Substitutions in a minibinder against an HNH endonuclease

A tryptophan in a loop of the target, an HNH endonuclease from Caudoviricetes, meets two helices of a 92-residue minibinder. All structures and outcomes here are computed, and none has been checked by experiment.

Target sequence: MIEVWRTIAEFPMYEIEKTSKRIRNTHTKRILKPNKPHMYGLRKDFKYYMRSANILHADTFIRPHDDGSLWRTVPEFENYEMNEDGEVRHKRSLRKLFKMWYGNVDCVNFWRDGKTHTRSVSPLLRKIWSEEAA

Starting binder: MTDEELAMLILKKQKAFQTRMNNQVTKMDDGDYSAKQLEEFRKDFEAANKEFSKDLQYALKKVKDPDSQKILKKLKQKHKEFEQYMEDFFNQ

Computed backbone of the complex, before any changes:
Amino acid sequence: MIEVWRTIAEFPMYEIEKTSKRIRNTHTKRILKPNKPHMYGLRKDFKYYMRSANILHADTFIRPHDDGSLWRTVPEFENYEMNEDGEVRHKRSLRKLFKMWYGNVDCVNFWRDGKTHTRSVSPLLRKIWSEEAA
Amino acid sequence: MTDEELAMLILKKQKAFQTRMNNQVTKMDDGDYSAKQLEEFRKDFEAANKEFSKDLQYALKKVKDPDSQKILKKLKQKHKEFEQYMEDFFNQ
Repeated sequence: MIEVWRTIAEFPMYEIEKTSKRIRNTHTKRILKPNKPHMYGLRKDFKYYMRSANILHADTFIRPHDDGSLWRTVPEFENYEMNEDGEVRHKRSLRKLFKMWYGNVDCVNFWRDGKTHTRSVSPLLRKIWSEEAA
Repeated sequence: MTDEELAMLILKKQKAFQTRMNNQVTKMDDGDYSAKQLEEFRKDFEAANKEFSKDLQYALKKVKDPDSQKILKKLKQKHKEFEQYMEDFFNQ
């Protein structure tokens, strides 16, 4: 099994592994222990920051290779984006939302301002990816 | 209660169940949580999932109307997909 380690751009003293999302010191190769599940304390310029391994992984392995033109921001819900296939994801975590079936249509639930906002997938897809939506 | 009313009740219960679980997933993606909090959420999911599964199975056995059966079969498929989605979340 071949591990793939890449430098974390925001925190160049550390690397993150592609599959396991483990974090290590770039020079000593010492594996860091998380403070909480998926949460690491990282140092930069003598300051201490808490960061999510999921977000660091996305920033390191996914976003550099992601074509932003394949995902468009969802109107009203700026933290979310939708692709041409109608999949919706949170921009920071890249976790896809579960499509719930509401009897006749698939819906997704957006989280904004401390509450849930439900939207049907098909009308939203047409709004975001139709030529006239621009 | 008619077959249609029972199927719609199960739909309503599934929406509430999945919404509550999804809200917690989103909250955990955005914030800090401990291993204890993750384990507590897994237990909450397992308990809520067991309760919903029981209601779904009851309705699947009871309902005779073909249109209501179609709704319940679709809900069963979505429920199976949701169980996998949640397992993927817990095992990431």

Each design makes one substitution in the parent sequence, meaning the best binder so far.

Problem. Binder F82, in helix 3, packs against target F98. State whether F to V at position 82 is favourable or unfavourable for binding.

Solution. Strongly unfavourable in the prediction, which finds no reliable bound arrangement. Valine is probably too short to replace the contact between the rings.

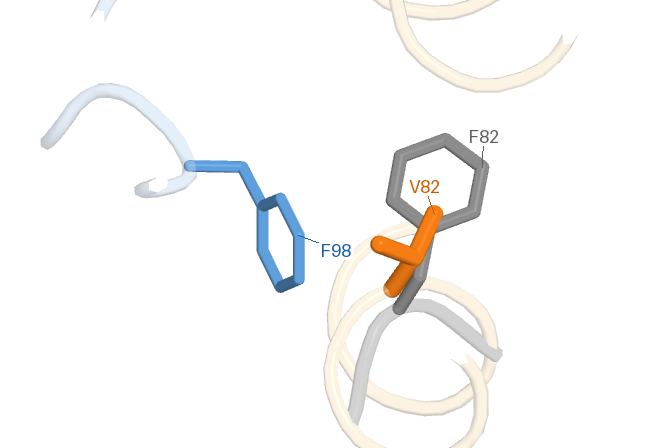
F to V at position 82 beside target F98, with the old side chain gray, the new orange and the target blue. Dashes in these pictures mark polar contacts in a single prediction; only those that persist from model to model count as bonds in the text.

Problem. Binder loop residue S34 grazes target K36 and P37. Does S to H at position 34 lose or gain affinity?

Solution. Neither is predicted. Histidine rests against target P37, but binder Y33 loses that contact, perhaps cancelling any benefit.

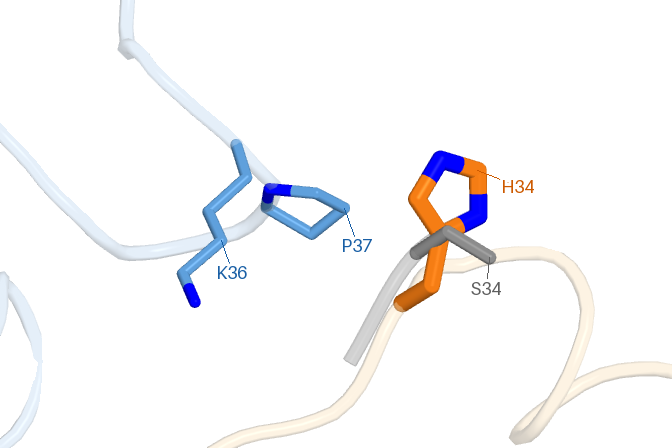
S to H at position 34, with target K36 and P37.

Problem. Does F to W at position 82, enlarging the binder ring that meets target F98, compromise recognition?

Solution. Yes, predicted recognition suffers. Tryptophan still meets target F98, but the binder shifts and loses contacts with target P37 and H38. With valine also unfavourable, this position seems to need phenylalanine's size.

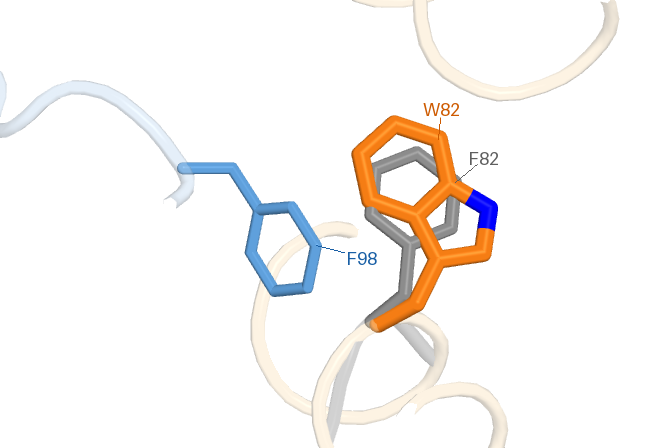
F to W at position 82, with target F98.

Problem. Binder K78, in helix 3, lies against target F98 and W101 and hydrogen-bonds to the target's K99 backbone. Is K to R at position 78 favourable or unfavourable?

Solution. Neither; it looks neutral in the model. Arginine keeps the hydrogen bond and trades packing against target F98 for a salt bridge with target D106, apparently an even exchange.

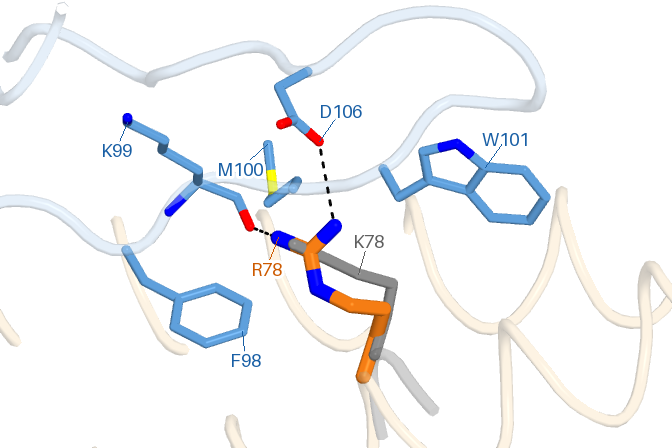
K to R at position 78, with target F98, K99, W101 and D106.

Problem. Does S to N at position 34, where the binder loop skims target K36 and P37, lose or gain affinity?

Solution. Neither gain nor loss is expected. Asparagine finds no lasting partner, and binder D32 loses its salt bridge with target K36, suggesting that this loop contributes little.

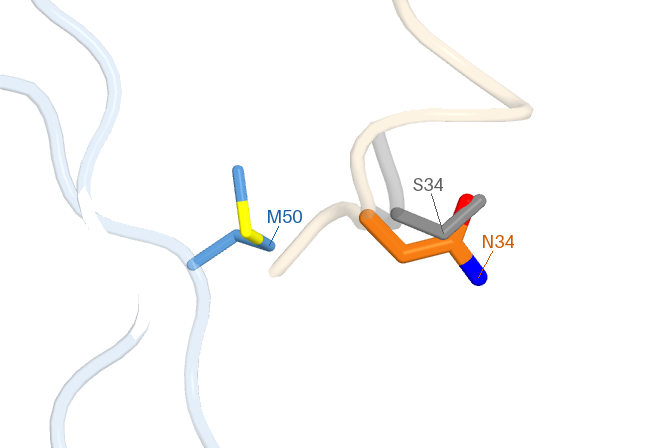
S to N at position 34, with target M50.

Problem. Binder I71, in helix 3, touches target W101. Does I to F at position 71 compromise recognition?

Solution. No, modelled recognition is essentially unaffected. The ring reaches target G103 as well as W101, but lost hydrogen bonds from binder T19 and K78 may offset this.

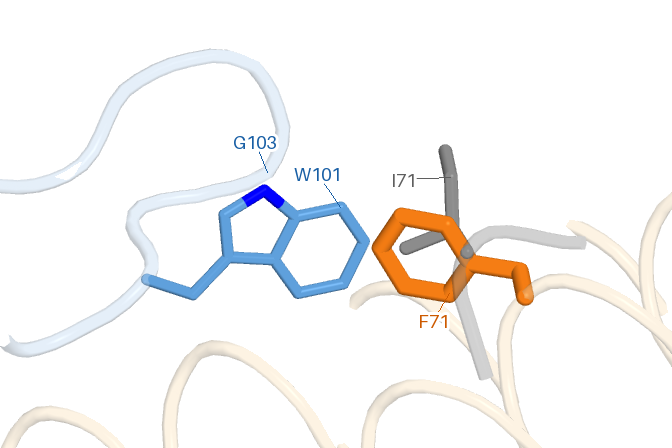
I to F at position 71, with target W101 and G103.

Problem. Binder loop residue Y33 rests on target P37 and H38. State whether Y to V at position 33 is favourable or unfavourable.

Solution. Neither, by prediction. Valine makes no persistent target contact, so the ring's packing appears dispensable.

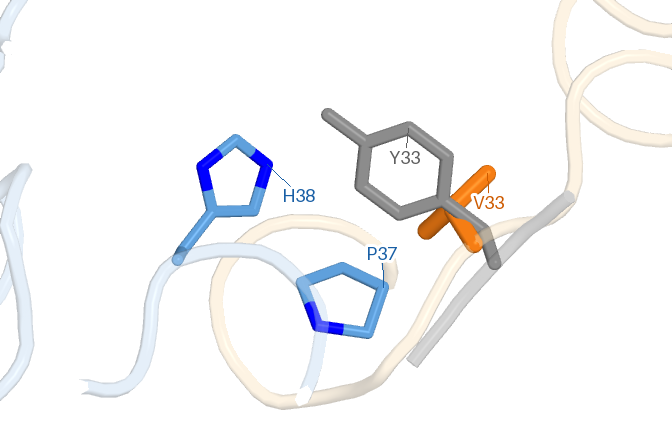
Y to V at position 33, with target P37 and H38.

Problem. Binder K74, in helix 3, leans on target W101. Does K to V at position 74 lose or gain affinity?

Solution. Predicted affinity stays about level. Valine also touches target W101, so this contact probably needs no positive charge.

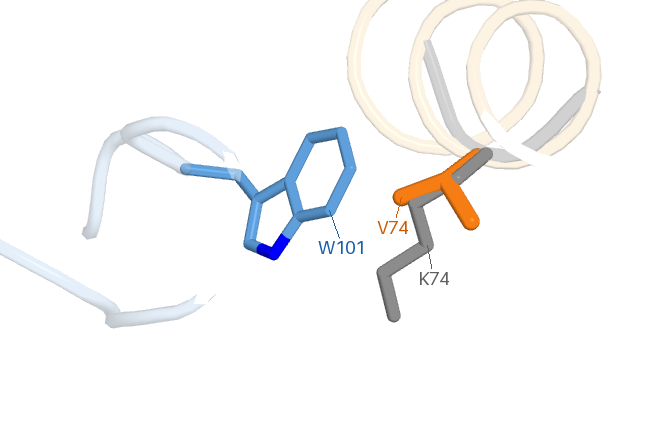
K to V at position 74, with target W101.

Problem. Does Y to L at position 33, replacing the binder ring against target P37 and H38, compromise recognition?

Solution. No, computed recognition holds. Leucine only brushes target P37, again suggesting a peripheral loop. The starting binder remains the parent sequence.

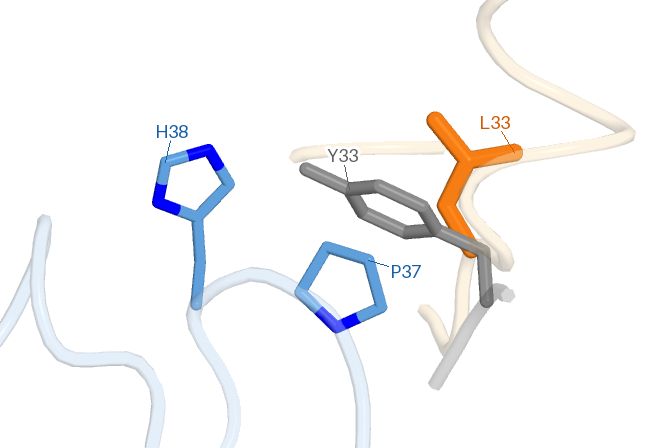
Y to L at position 33, with target P37 and H38.

Problem. Binder T26, in helix 1, packs against W111 on a target strand. State whether T to N at position 26 is favourable or unfavourable.

Solution. Favourable in the prediction, and this design becomes the parent sequence. Asparagine keeps the packing and hydrogen-bonds to target R95 and the target's N109 backbone, while binder N22 replaces T19 in bonding to N109. The amide probably reaches polar partners that threonine cannot.

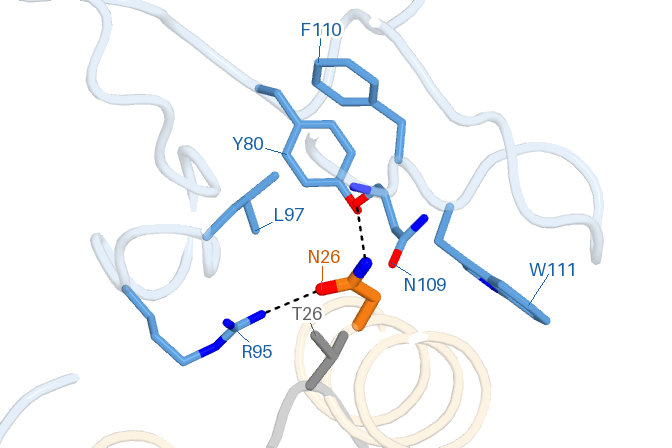
T to N at position 26, with target R95, N109 and W111.

Problem. Binder L11, in helix 1, contacts target W101. Does L to F at position 11 lose or gain affinity relative to the parent sequence?

Solution. It gains predicted affinity and is carried forward. Phenylalanine spans target W101, Y102 and G103, and binder K15 now meets target M100. Broader coverage of this aromatic loop may help, though contacts alone need not explain the gain.

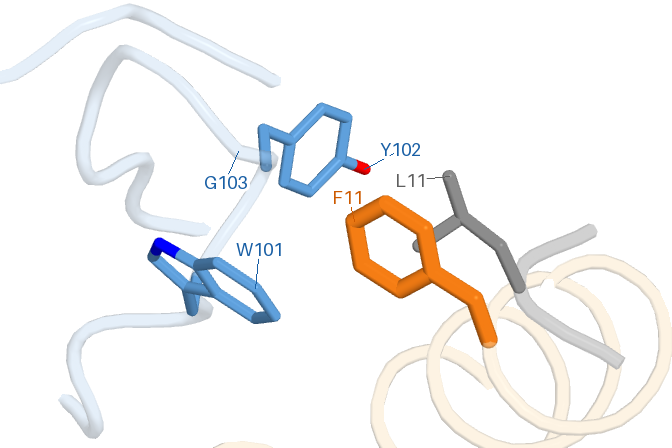
L to F at position 11, with target W101, Y102 and G103.

Problem. Binder N26 touches target W111 and bonds to the target's N109 backbone. Does N to V at position 26 compromise recognition?

Solution. Yes, modelled recognition is compromised. Valine keeps the packing, but its side chain cannot hydrogen-bond, and binder N22 also lets go of target N109. These polar links likely account for asparagine's advantage.

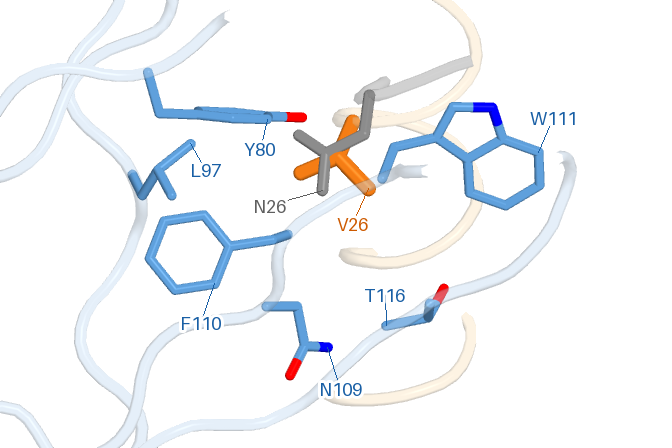
N to V at position 26, with target N109 and W111.

Problem. Binder D30, in helix 1, hydrogen-bonds to target H90 and lies against target W111. Is D to A at position 30 favourable or unfavourable?

Solution. Unfavourable for predicted binding. Alanine scarcely reaches either residue, so the cost probably comes from losing both the carboxylate's hydrogen bond and some packing.

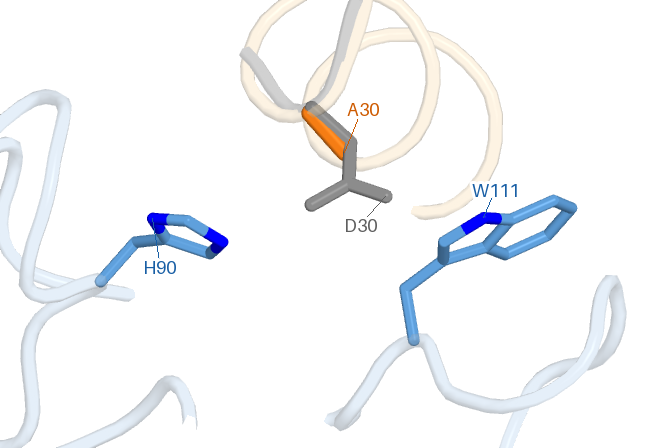
D to A at position 30, with target H90 and W111.

Problem. Binder A35, in helix 2, lightly touches target N35 and K36. Does A to E at position 35 lose or gain affinity?

Solution. Neither is predicted. Glutamate merely grazes target P37, and its charge seems to find no partner at this edge.

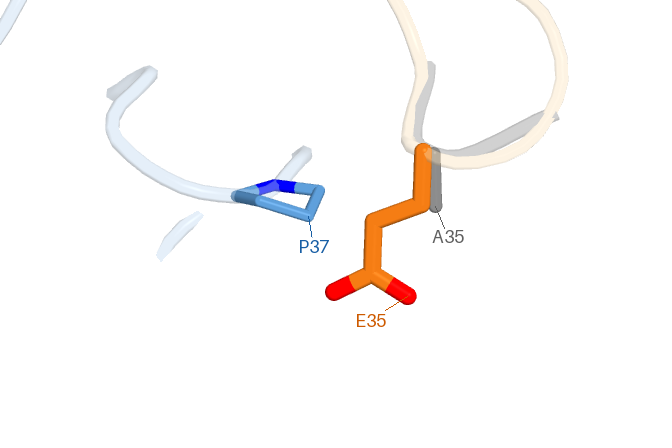
A to E at position 35, with target P37.

Problem. Binder K78 still meets target F98, W101 and the K99 backbone. Does K to I at position 78 compromise recognition?

Solution. Yes, predicted recognition weakens. Isoleucine touches both rings but loses the backbone hydrogen bond. Arginine keeps that bond and is tolerated, which points to a need for a long hydrogen-bond donor.

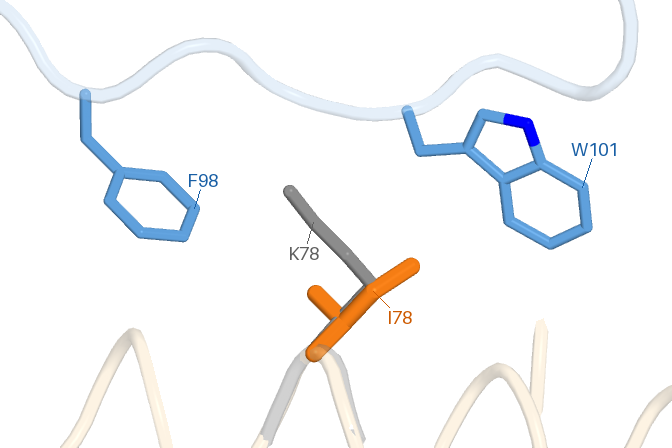
K to I at position 78, with target F98 and W101.

Problem. State whether N to F at position 26, replacing the binder amide against target W111 and the N109 backbone, is favourable or unfavourable.

Solution. Strongly unfavourable in the model. The ring contacts target L97, N109 and W111 but forfeits the backbone bond. Its bulk may also crowd a polar spot, which would explain a larger penalty than valine's.

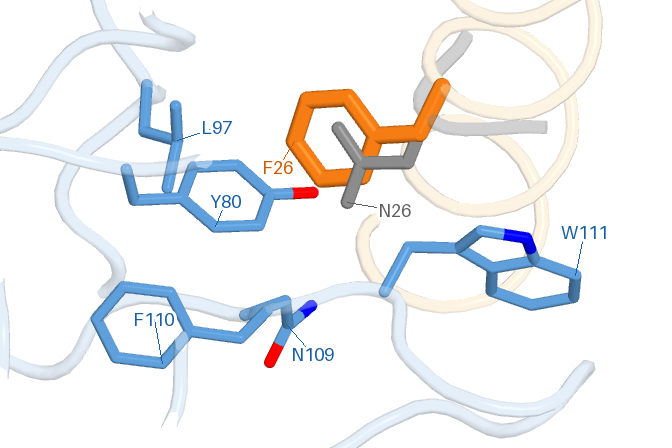
N to F at position 26, with target L97, N109 and W111.

Problem. Binder N23, in helix 1, touches target W111 and T116 and hydrogen-bonds to the latter. Does N to T at position 23 lose or gain affinity?

Solution. It gains computed affinity and becomes the parent sequence. Threonine keeps the bond and the tryptophan contact, while binder D29 adds a backbone hydrogen bond with target R92. The compact side chain may let the helix settle better.

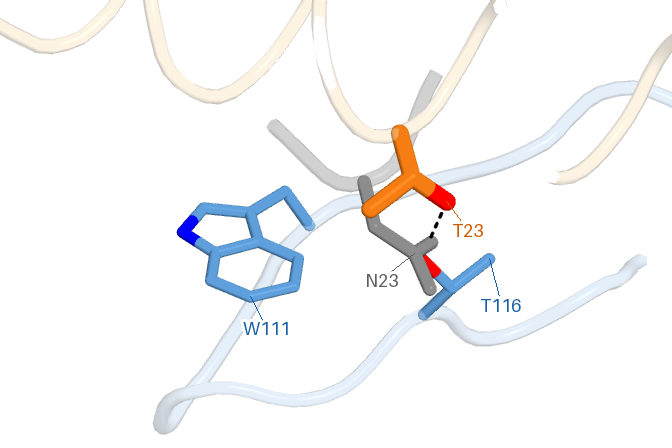
N to T at position 23, with target W111 and T116.

Problem. Binder F11 covers target W101, Y102 and G103. Does F to T at position 11 compromise recognition?

Solution. No, predicted recognition is about the same, and the parent sequence keeps phenylalanine. Threonine touches only target Y102, and binder K15 loses target M100. The contacts do not explain why threonine matches phenylalanine when leucine falls short.

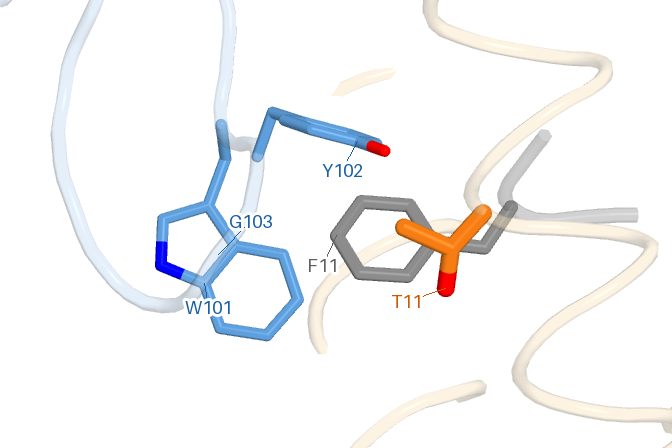
F to T at position 11, with target W101, Y102 and G103.

The best design combines T to N at position 26, L to F at position 11 and N to T at position 23. Its interface is modelled with confidence, and its predicted binding is far better than the starting binder's.

Final binder: MTDEELAMLIFKKQKAFQTRMNTQVNKMDDGDYSAKQLEEFRKDFEAANKEFSKDLQYALKKVKDPDSQKILKKLKQKHKEFEQYMEDFFNQ

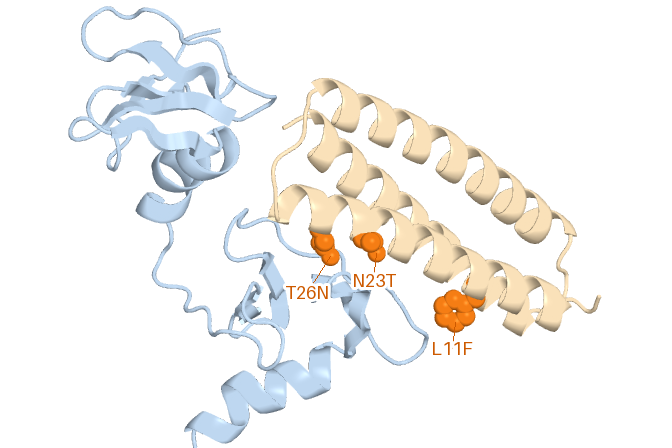
The final complex, with the target pale blue, the binder pale orange and side chains that differ from the start as orange spheres.

The predictions favour a binder that holds this target with helices 1 and 3. Around target W111, they favour compact polar side chains on helix 1: threonine at 23, asparagine at 26 and aspartate at 30, bonding respectively to the target's T116, N109 backbone and H90. Along target F98 to G103, they favour phenylalanine at binder position 82 and lysine or arginine at 78. Phenylalanine suits binder position 11, although threonine does about as well.

Binder positions 33, 34, 35, 71 and 74 tolerate the substitutions tried, without predicted gain. The changes to avoid are shrinking or enlarging the ring at 82 and replacing the hydrogen-bonding side chains at 26, 30 or 78 with nonpolar ones, especially a bulky ring at 26.